Student: A glutamate stands out at this site on the RICIN domain-containing protein from Halobacteria, sitting in a loop near two tryptophans.
The target sequence: MSEGTYRLTNANSGKFLEVANADTSDGANVRQYADTGHPCQEWDVSANGDGTYTFTNANSGKFLEVAGAGTSDGDNVRQYADTGSPCQDWIVLDNGDGTVSLENANSGKVAEVYEASTADGANVVQWSSNGGAWQRWNLQQI
The starting minibinder: SFDDFRKVASEEDRLYVRTEMERLMLEKGFSPLEADEAYLAFGEAYIENYPGEDPIEAFEAFYEELMQ

In silico complex, binder last:
């Protein structure tokens, strides 16, 4: 995966991965939402050099992570300051159809829009991979 | 719709049902995708066929019918 700034859309809903309400605080929630053009929907992707990547929100500079280094289905995805924890490291899996899945390096689970929701504001969590479209993301480098 | 199911069933109940559907269906040899699709189908069926019932009891009835 090339380093750079990306917008990510859920393959099921067409909606953008964002930090809710352009919040810049630690623990602010990550969700899907319609295109607002706001930098909270943009993610700076950096390679760690070991096959994993960090996703930092272009608005806040904070890292995409699974809250509390959780390893369970349904554990929340949020932003947080750099902790060095592997819960802030992601493997970008090519699905072979133009989409990717984002596997958390700590848990081995993938980022999904919860319950396949197509609604604005629907939550993003980690879940065991099943191949569903709500676990797949389109990357658009900007 | 599944969105209507989300409005009336607690997150705790929905998480239990999703997880339990997966456990039961994987035990019978279904794929994880098939289990998750069945969970989504249950949420749609709940509104139409089991409105106002305890979601866990409704799930048990739905699952029993699914596996006939």
């Amino acid at each position: 995966m090339s380093e750079g700034t990306y917008r990510l859309t859920n393959a099921n809903s067409g909606k953008f991965l964002e930090v809710a309400n352009a919040d810049t605080s630690d623990g602010a929630n990550v969700r899907q939402y319609a295109d607002t053009g706001h930098p909270c929907q943009e993610w700076d992707v950096s390679a760690n050099g070991d096959g994993t990547y960090t996703f930092t929100n272009a608005n806040s500079g904070k890292f995409l992570e699974v809250a509390g280094a959780g390893t369970s289905d349904g554990d929340n995805v949020r932003q947080y300051a750099d902790t060095g924890s592997p819960c802030q490291d992601w493997i970008v899996l090519d699905n072979g159809d133009g989409t990717v899945s984002l596997e958390n390096a700590n848990s081995g689970k993938v980022a999904e829009v919860y319950e396949a929701s197509t609604a604005d504001g629907a939550n993003v969590v980690q879940w065991s991979s099943n191949g569903g479209a709500w676990q797949r993301w389109n990357l658009q480098q900007i | 719709s599944f969105d209507d199911f989300r409005k009336v069933a607690s997150e705790e109940d929905r998480l239990y049902v999703r997880t339990e559907m997966e456990r039961l269906m994987l035990e019978k040899g279904f794929s994880p995708l098939e289990a998750d699709e069945a969970y989504l189908a249950f949420g749609e069926a709940y509104i139409e066929n089991y409105p106002g019932e305890d979601p866990i009891e409704a799930f048990e009835a739905f699952y029993e019918e699914l596996m006939q």
How do they meet?

Tutor: All structures and outcomes here are computed, not measured. That glutamate, target E115, contacts binder F2, R6, R14 and Y39. Binder L15 and R18 lie against target W127, and binder D36 and L40 against target W134.

Student: What does the binder mutant L15G/D36E do?

Tutor: It is predicted to impair binding. Glycine removes the side chain covering target W127, and glutamate lengthens one that hydrogen-bonds to target N130 and W134. No reliable pose emerges, and either substitution could be responsible.

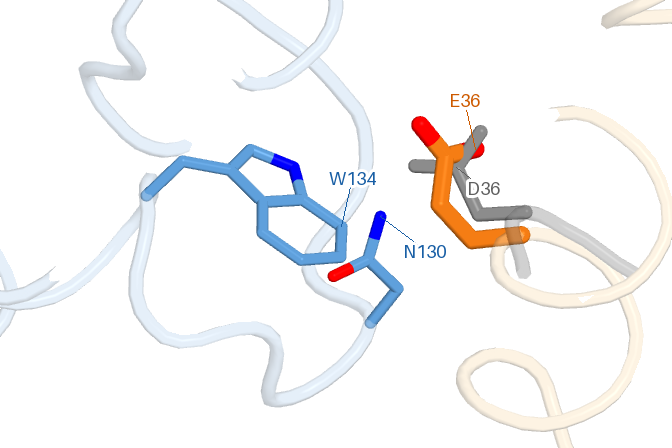
Binder D36E near N130 and W134, with the old side chain gray, the new one orange and target residues blue. Only one of the repeated predictions is pictured each time, with dashes for its possible hydrogen bonds; only those that persist from model to model count as bonds in the text.

Student: And R18E/L40I?

Tutor: The modelled interface deteriorates sharply, leaving the placement uncertain. Binder R18 forms a salt bridge with target E112, so reversing its charge plausibly brings repulsion. Isoleucine also reshapes the side chain touching target A116 and W134.

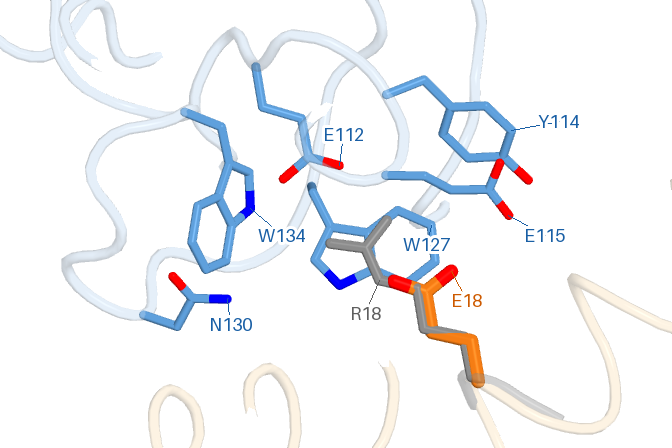
R18E overlaid on the parent's pose, near target E112 and W127.

Student: What about F2K/L33T?

Tutor: It is predicted to be very harmful, with no dependable pose. Binder F2 rests on target E115, while L33 only grazes target N130, G132 and W134. Both become polar, which might disturb the binder's own packing.

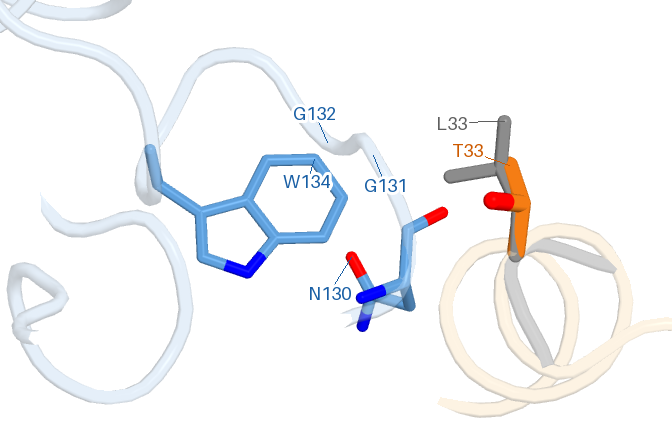
L33T overlaid on the parent's pose, near target N130, G132 and W134.

Student: R14K alone?

Tutor: This is predicted to diminish binding greatly. Binder R14 lies against target E115 and forms a salt bridge with it; with lysine, the pose is uncertain. Since the charge is unchanged, arginine's reach and flat, hydrogen-bonding guanidinium probably matter.

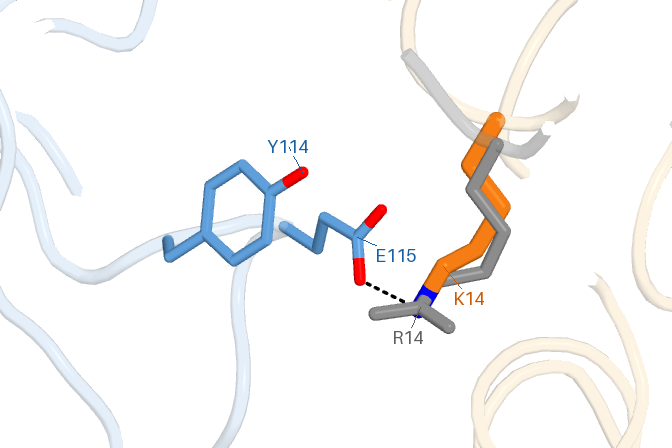
R14K beside target Y114 and E115.

Student: How does R6A/D36E fare?

Tutor: It is predicted to be deleterious. Binder R6 touches target S117 and holds E115 by both a salt bridge and a backbone hydrogen bond. Alanine's methyl can form neither bond, but D36E confounds the comparison, and no trustworthy pose results.

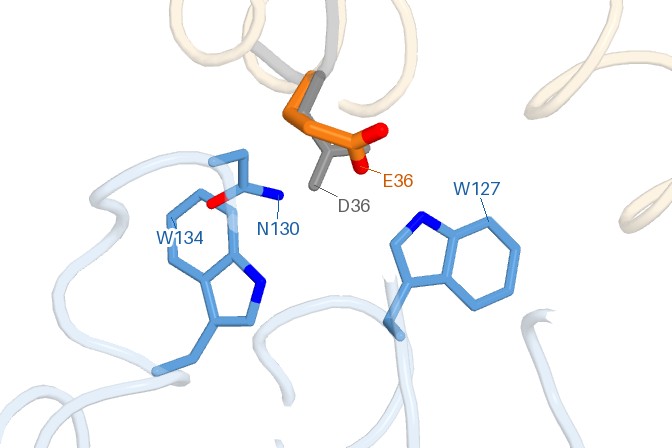
D36E near target W127, N130 and W134.

Student: And R18H/D36Q?

Tutor: The modelled interface deteriorates badly, without a convincing pose. Histidine, shorter and mostly uncharged, seems a poor substitute in the salt bridge to target E112. Glutamine removes a negative charge near E112, but also lengthens the side chain facing target W134.

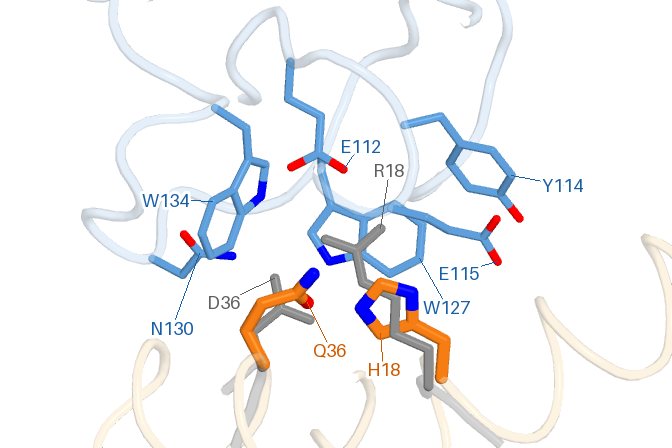
R18H/D36Q near target E112, W127, N130 and W134.

Student: What happens with E11V?

Tutor: It is predicted to be beneficial, and this mutant becomes the parent sequence. Valine, like the glutamate before it, merely brushes target Y114, while binder L40 gains contact with target E115. Shedding negative charge near an acidic site may help, though the contacts offer little explanation.

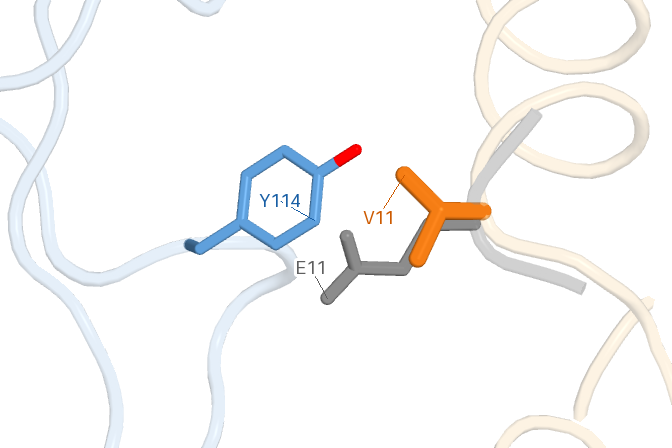
E11V beside target Y114.

Student: What does D36E do on that background?

Tutor: It is predicted to impair binding severely. Glutamate still touches target N130 and W134, but aspartate's hydrogen bonds to them disappear, and binder Y39 and L40 stop packing against target E115. The extra methylene may crowd the third helix out of position.

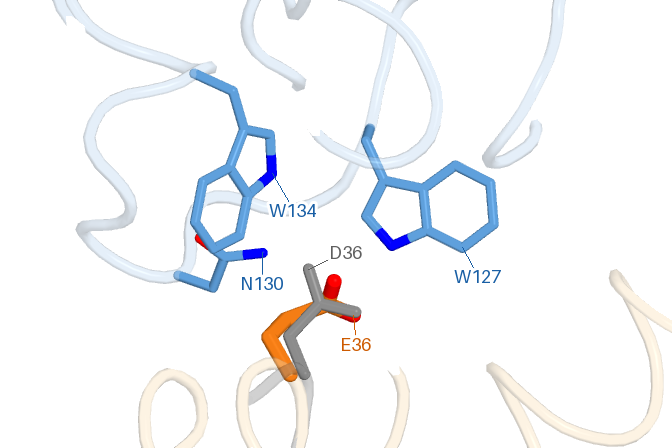
D36E near target W127, N130 and W134.

Student: And R18I/L33D?

Tutor: That pair is predicted to be strongly deleterious, and its pose is unresolved. Isoleucine cannot form a salt bridge with target E112, and aspartate puts a charge where leucine skims the target's N130 loop.

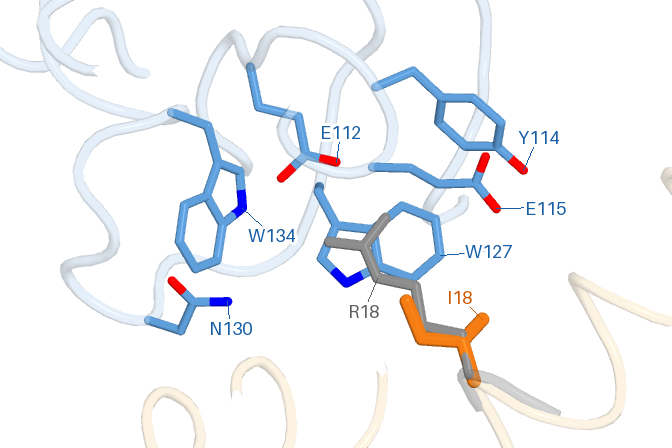
R18I overlaid on the parent's pose, near target E112 and W127.

Student: How about F2A/L33I?

Tutor: The modelled interface deteriorates markedly. Alanine removes the ring resting on target E115, and isoleucine branches closer to the helix backbone than leucine does. With no reliable pose, the cause stays open.

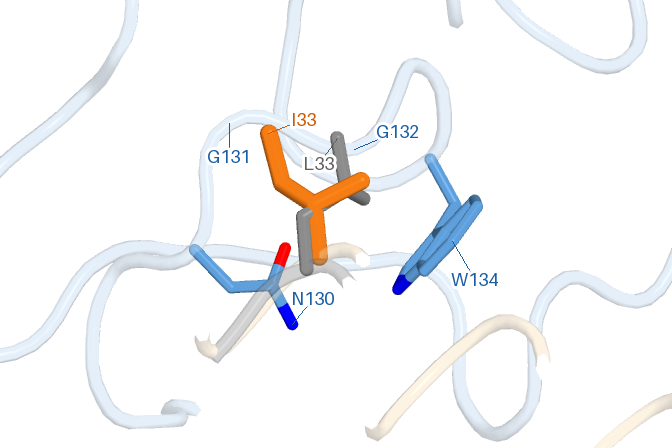
L33I overlaid on the parent's pose, near target N130, G131, G132 and W134.

Student: D36E/L40F?

Tutor: It is predicted to diminish binding. Phenylalanine keeps leucine's contacts with target E115, A116 and W134. Glutamate hydrogen-bonds to target N130, but no longer to W134. The setback is smaller than with D36E alone, so the ring may partly compensate.

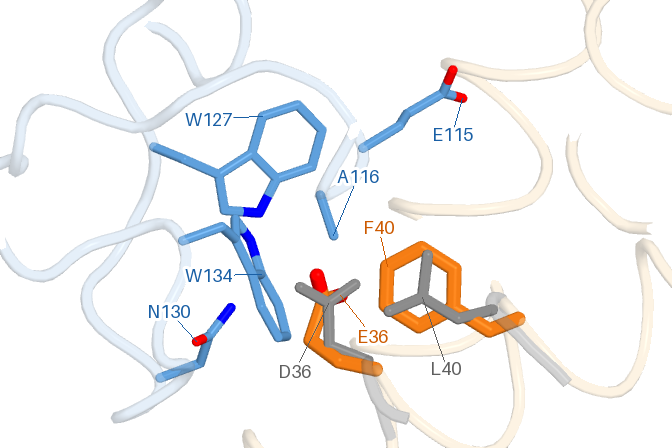
D36E/L40F near target E115, A116, N130 and W134.

Student: What about E27A/D36A?

Tutor: The modelled interface improves, so both substitutions enter the parent sequence. Binder position 27 has no lasting target contact either way. A36 gives up aspartate's hydrogen bonds but nestles against target N130 and W134, with no charge to repel E112. Binder L33 gains a backbone-to-backbone hydrogen bond with N130, while L40 loses touch with target E115. A small residue may let the helix settle closer, although neither substitution is isolated.

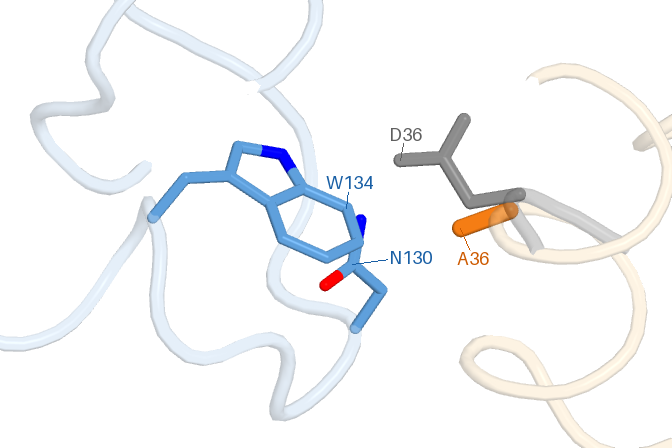
D36A beside target N130 and W134.

Student: And R14K/P32S?

Tutor: It is predicted to be highly harmful, yielding no credible pose. Serine removes the proline ring lying on target N130, and lysine again replaces the arginine paired with target E115. The earlier single mutant suggests R14K could suffice to explain this.

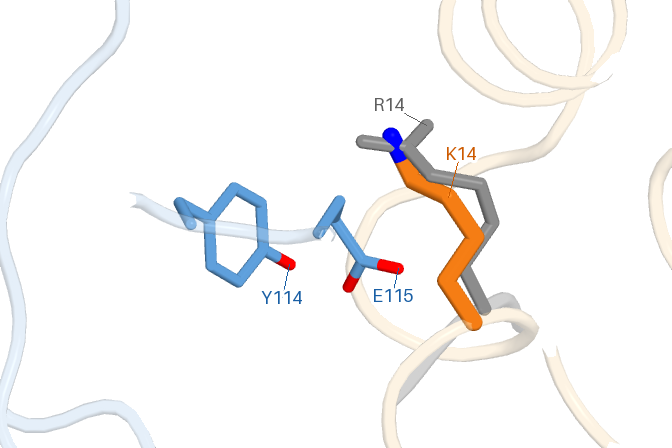
R14K beside target Y114 and E115.

Student: What does F2L/R6K do?

Tutor: It is predicted to impair binding substantially. Leucine still touches target E115. So does lysine, but it loses arginine's salt bridge and backbone hydrogen bond there, bonding to the backbone of target Y114 instead. Binder D3 gains a hydrogen bond to target S117, which apparently cannot offset the other changes.

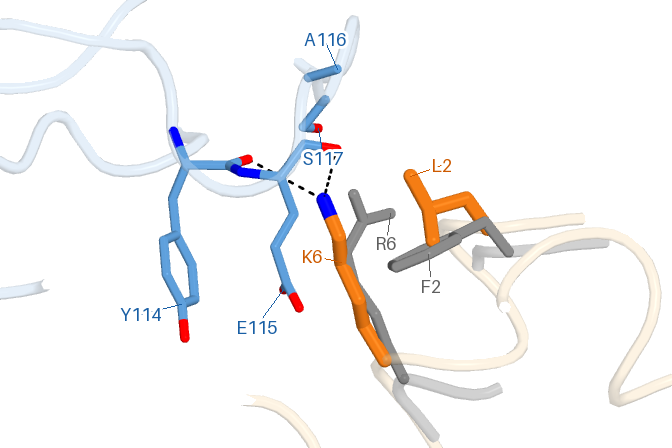
F2L/R6K near target Y114, E115, A116 and S117.

Student: R14G/R18E?

Tutor: The modelled interface deteriorates drastically, and the pose is undetermined. The arginines pairing with target E115 and E112 both go. Glycine may also loosen the helix, while glutamate would face a like charge.

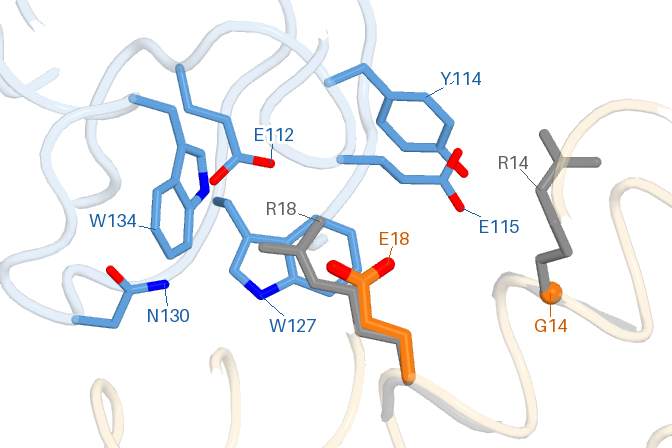
R14G/R18E overlaid on the parent's pose, near target E112, E115 and W127.

Student: How does R6L/Y39W fare?

Tutor: It is predicted to boost binding and becomes the parent sequence. Leucine trades arginine's polar bonds to target E115 for packing against E115 and S117. Tryptophan gives up tyrosine's hydrogen bond to E115 but spans target E115, A116 and W134. Binder D3 gains a hydrogen bond to target T118, while F2 loses contact with E115, L15 with W127, and L40 with A116. Broader nonpolar coverage of the loop may outweigh those losses, but the credit belongs to the pair.

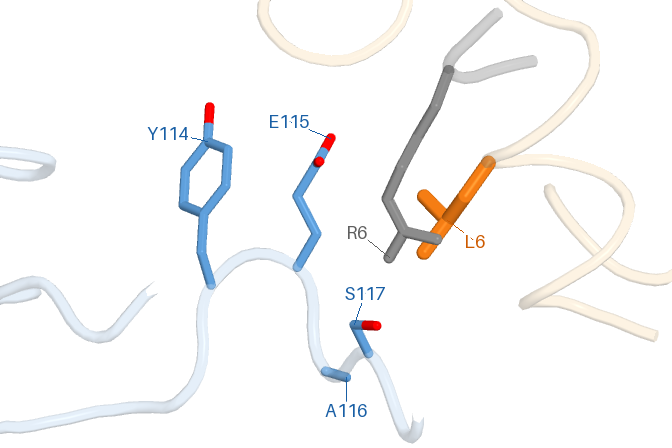
R6L near target Y114, E115, A116 and S117.

Student: And L6Y/P32Y?

Tutor: This mutant is predicted to be very deleterious, with no settled pose. Bulky rings replace the leucine against target E115 and S117 and the proline against target N130. Either spot may lack room.

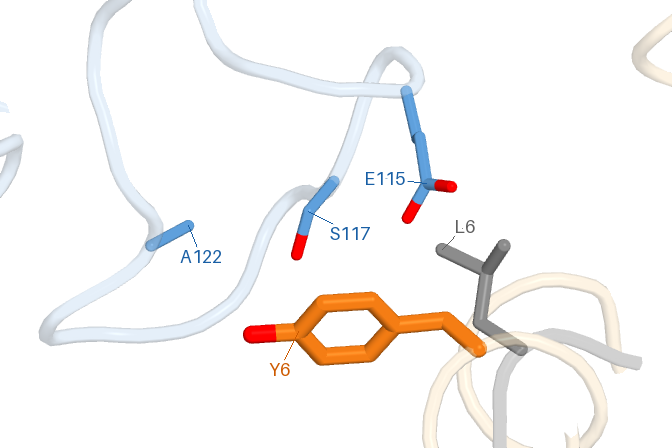
L6Y near target E115, S117 and A122.

Student: What about R18I alone?

Tutor: It is predicted to diminish binding steeply, leaving the pose in doubt. Arginine pairs with target E112 while lying against W127. Isoleucine is short and uncharged, so hydrophobicity alone seems unable to replace that dual role.

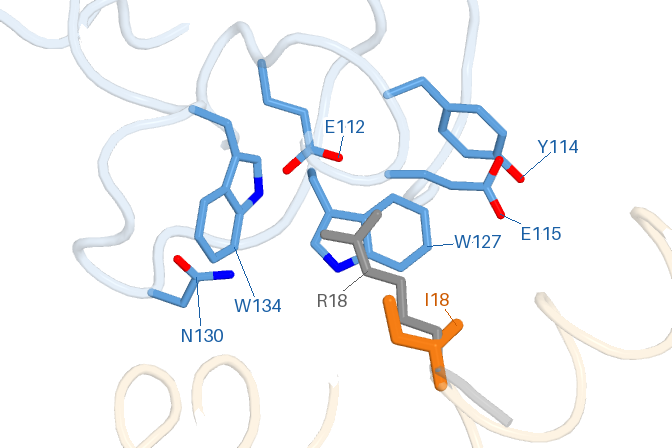
R18I overlaid on the parent's pose, near target E112 and W127.

Student: Which design is best overall?

Tutor: The one carrying R6L/E11V/E27A/D36A/Y39W. Its modelled interface is confident and greatly improved over the start.
Its sequence: SFDDFLKVASVEDRLYVRTEMERLMLAKGFSPLEAAEAWLAFGEAYIENYPGEDPIEAFEAFYEELMQ

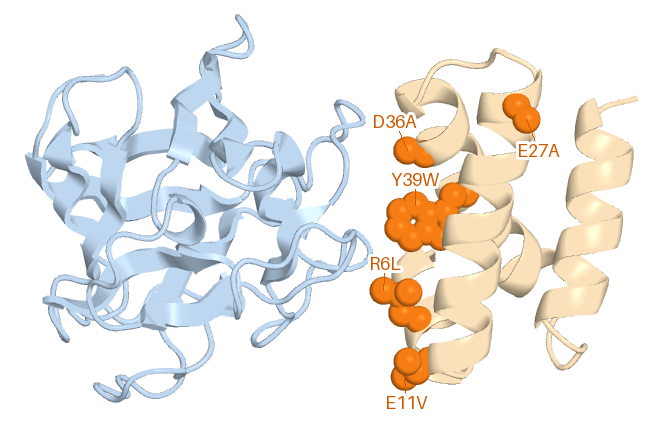
The final complex, target pale blue and binder pale orange, with side chains that differ from the start as orange spheres.

Student: So what does this target want from a binder?

Tutor: The predictions favor arginine at binder positions 14 and 18, pairing with target E115 and E112, with R18 also lying on W127. Around the target's E115 loop and W134, they favor nonpolar packing from binder L6, W39 and L40. Near target N130, they favor a small, uncharged A36, alongside P32 and the backbone hydrogen bond from L33. Those packing preferences are less certain, since they come from paired substitutions.

They argue against replacing either arginine, even R14 with lysine, and against glutamate at binder position 36. More tentatively, they disfavor bulky rings at binder positions 6 and 32, and extra negative charge facing this acidic site.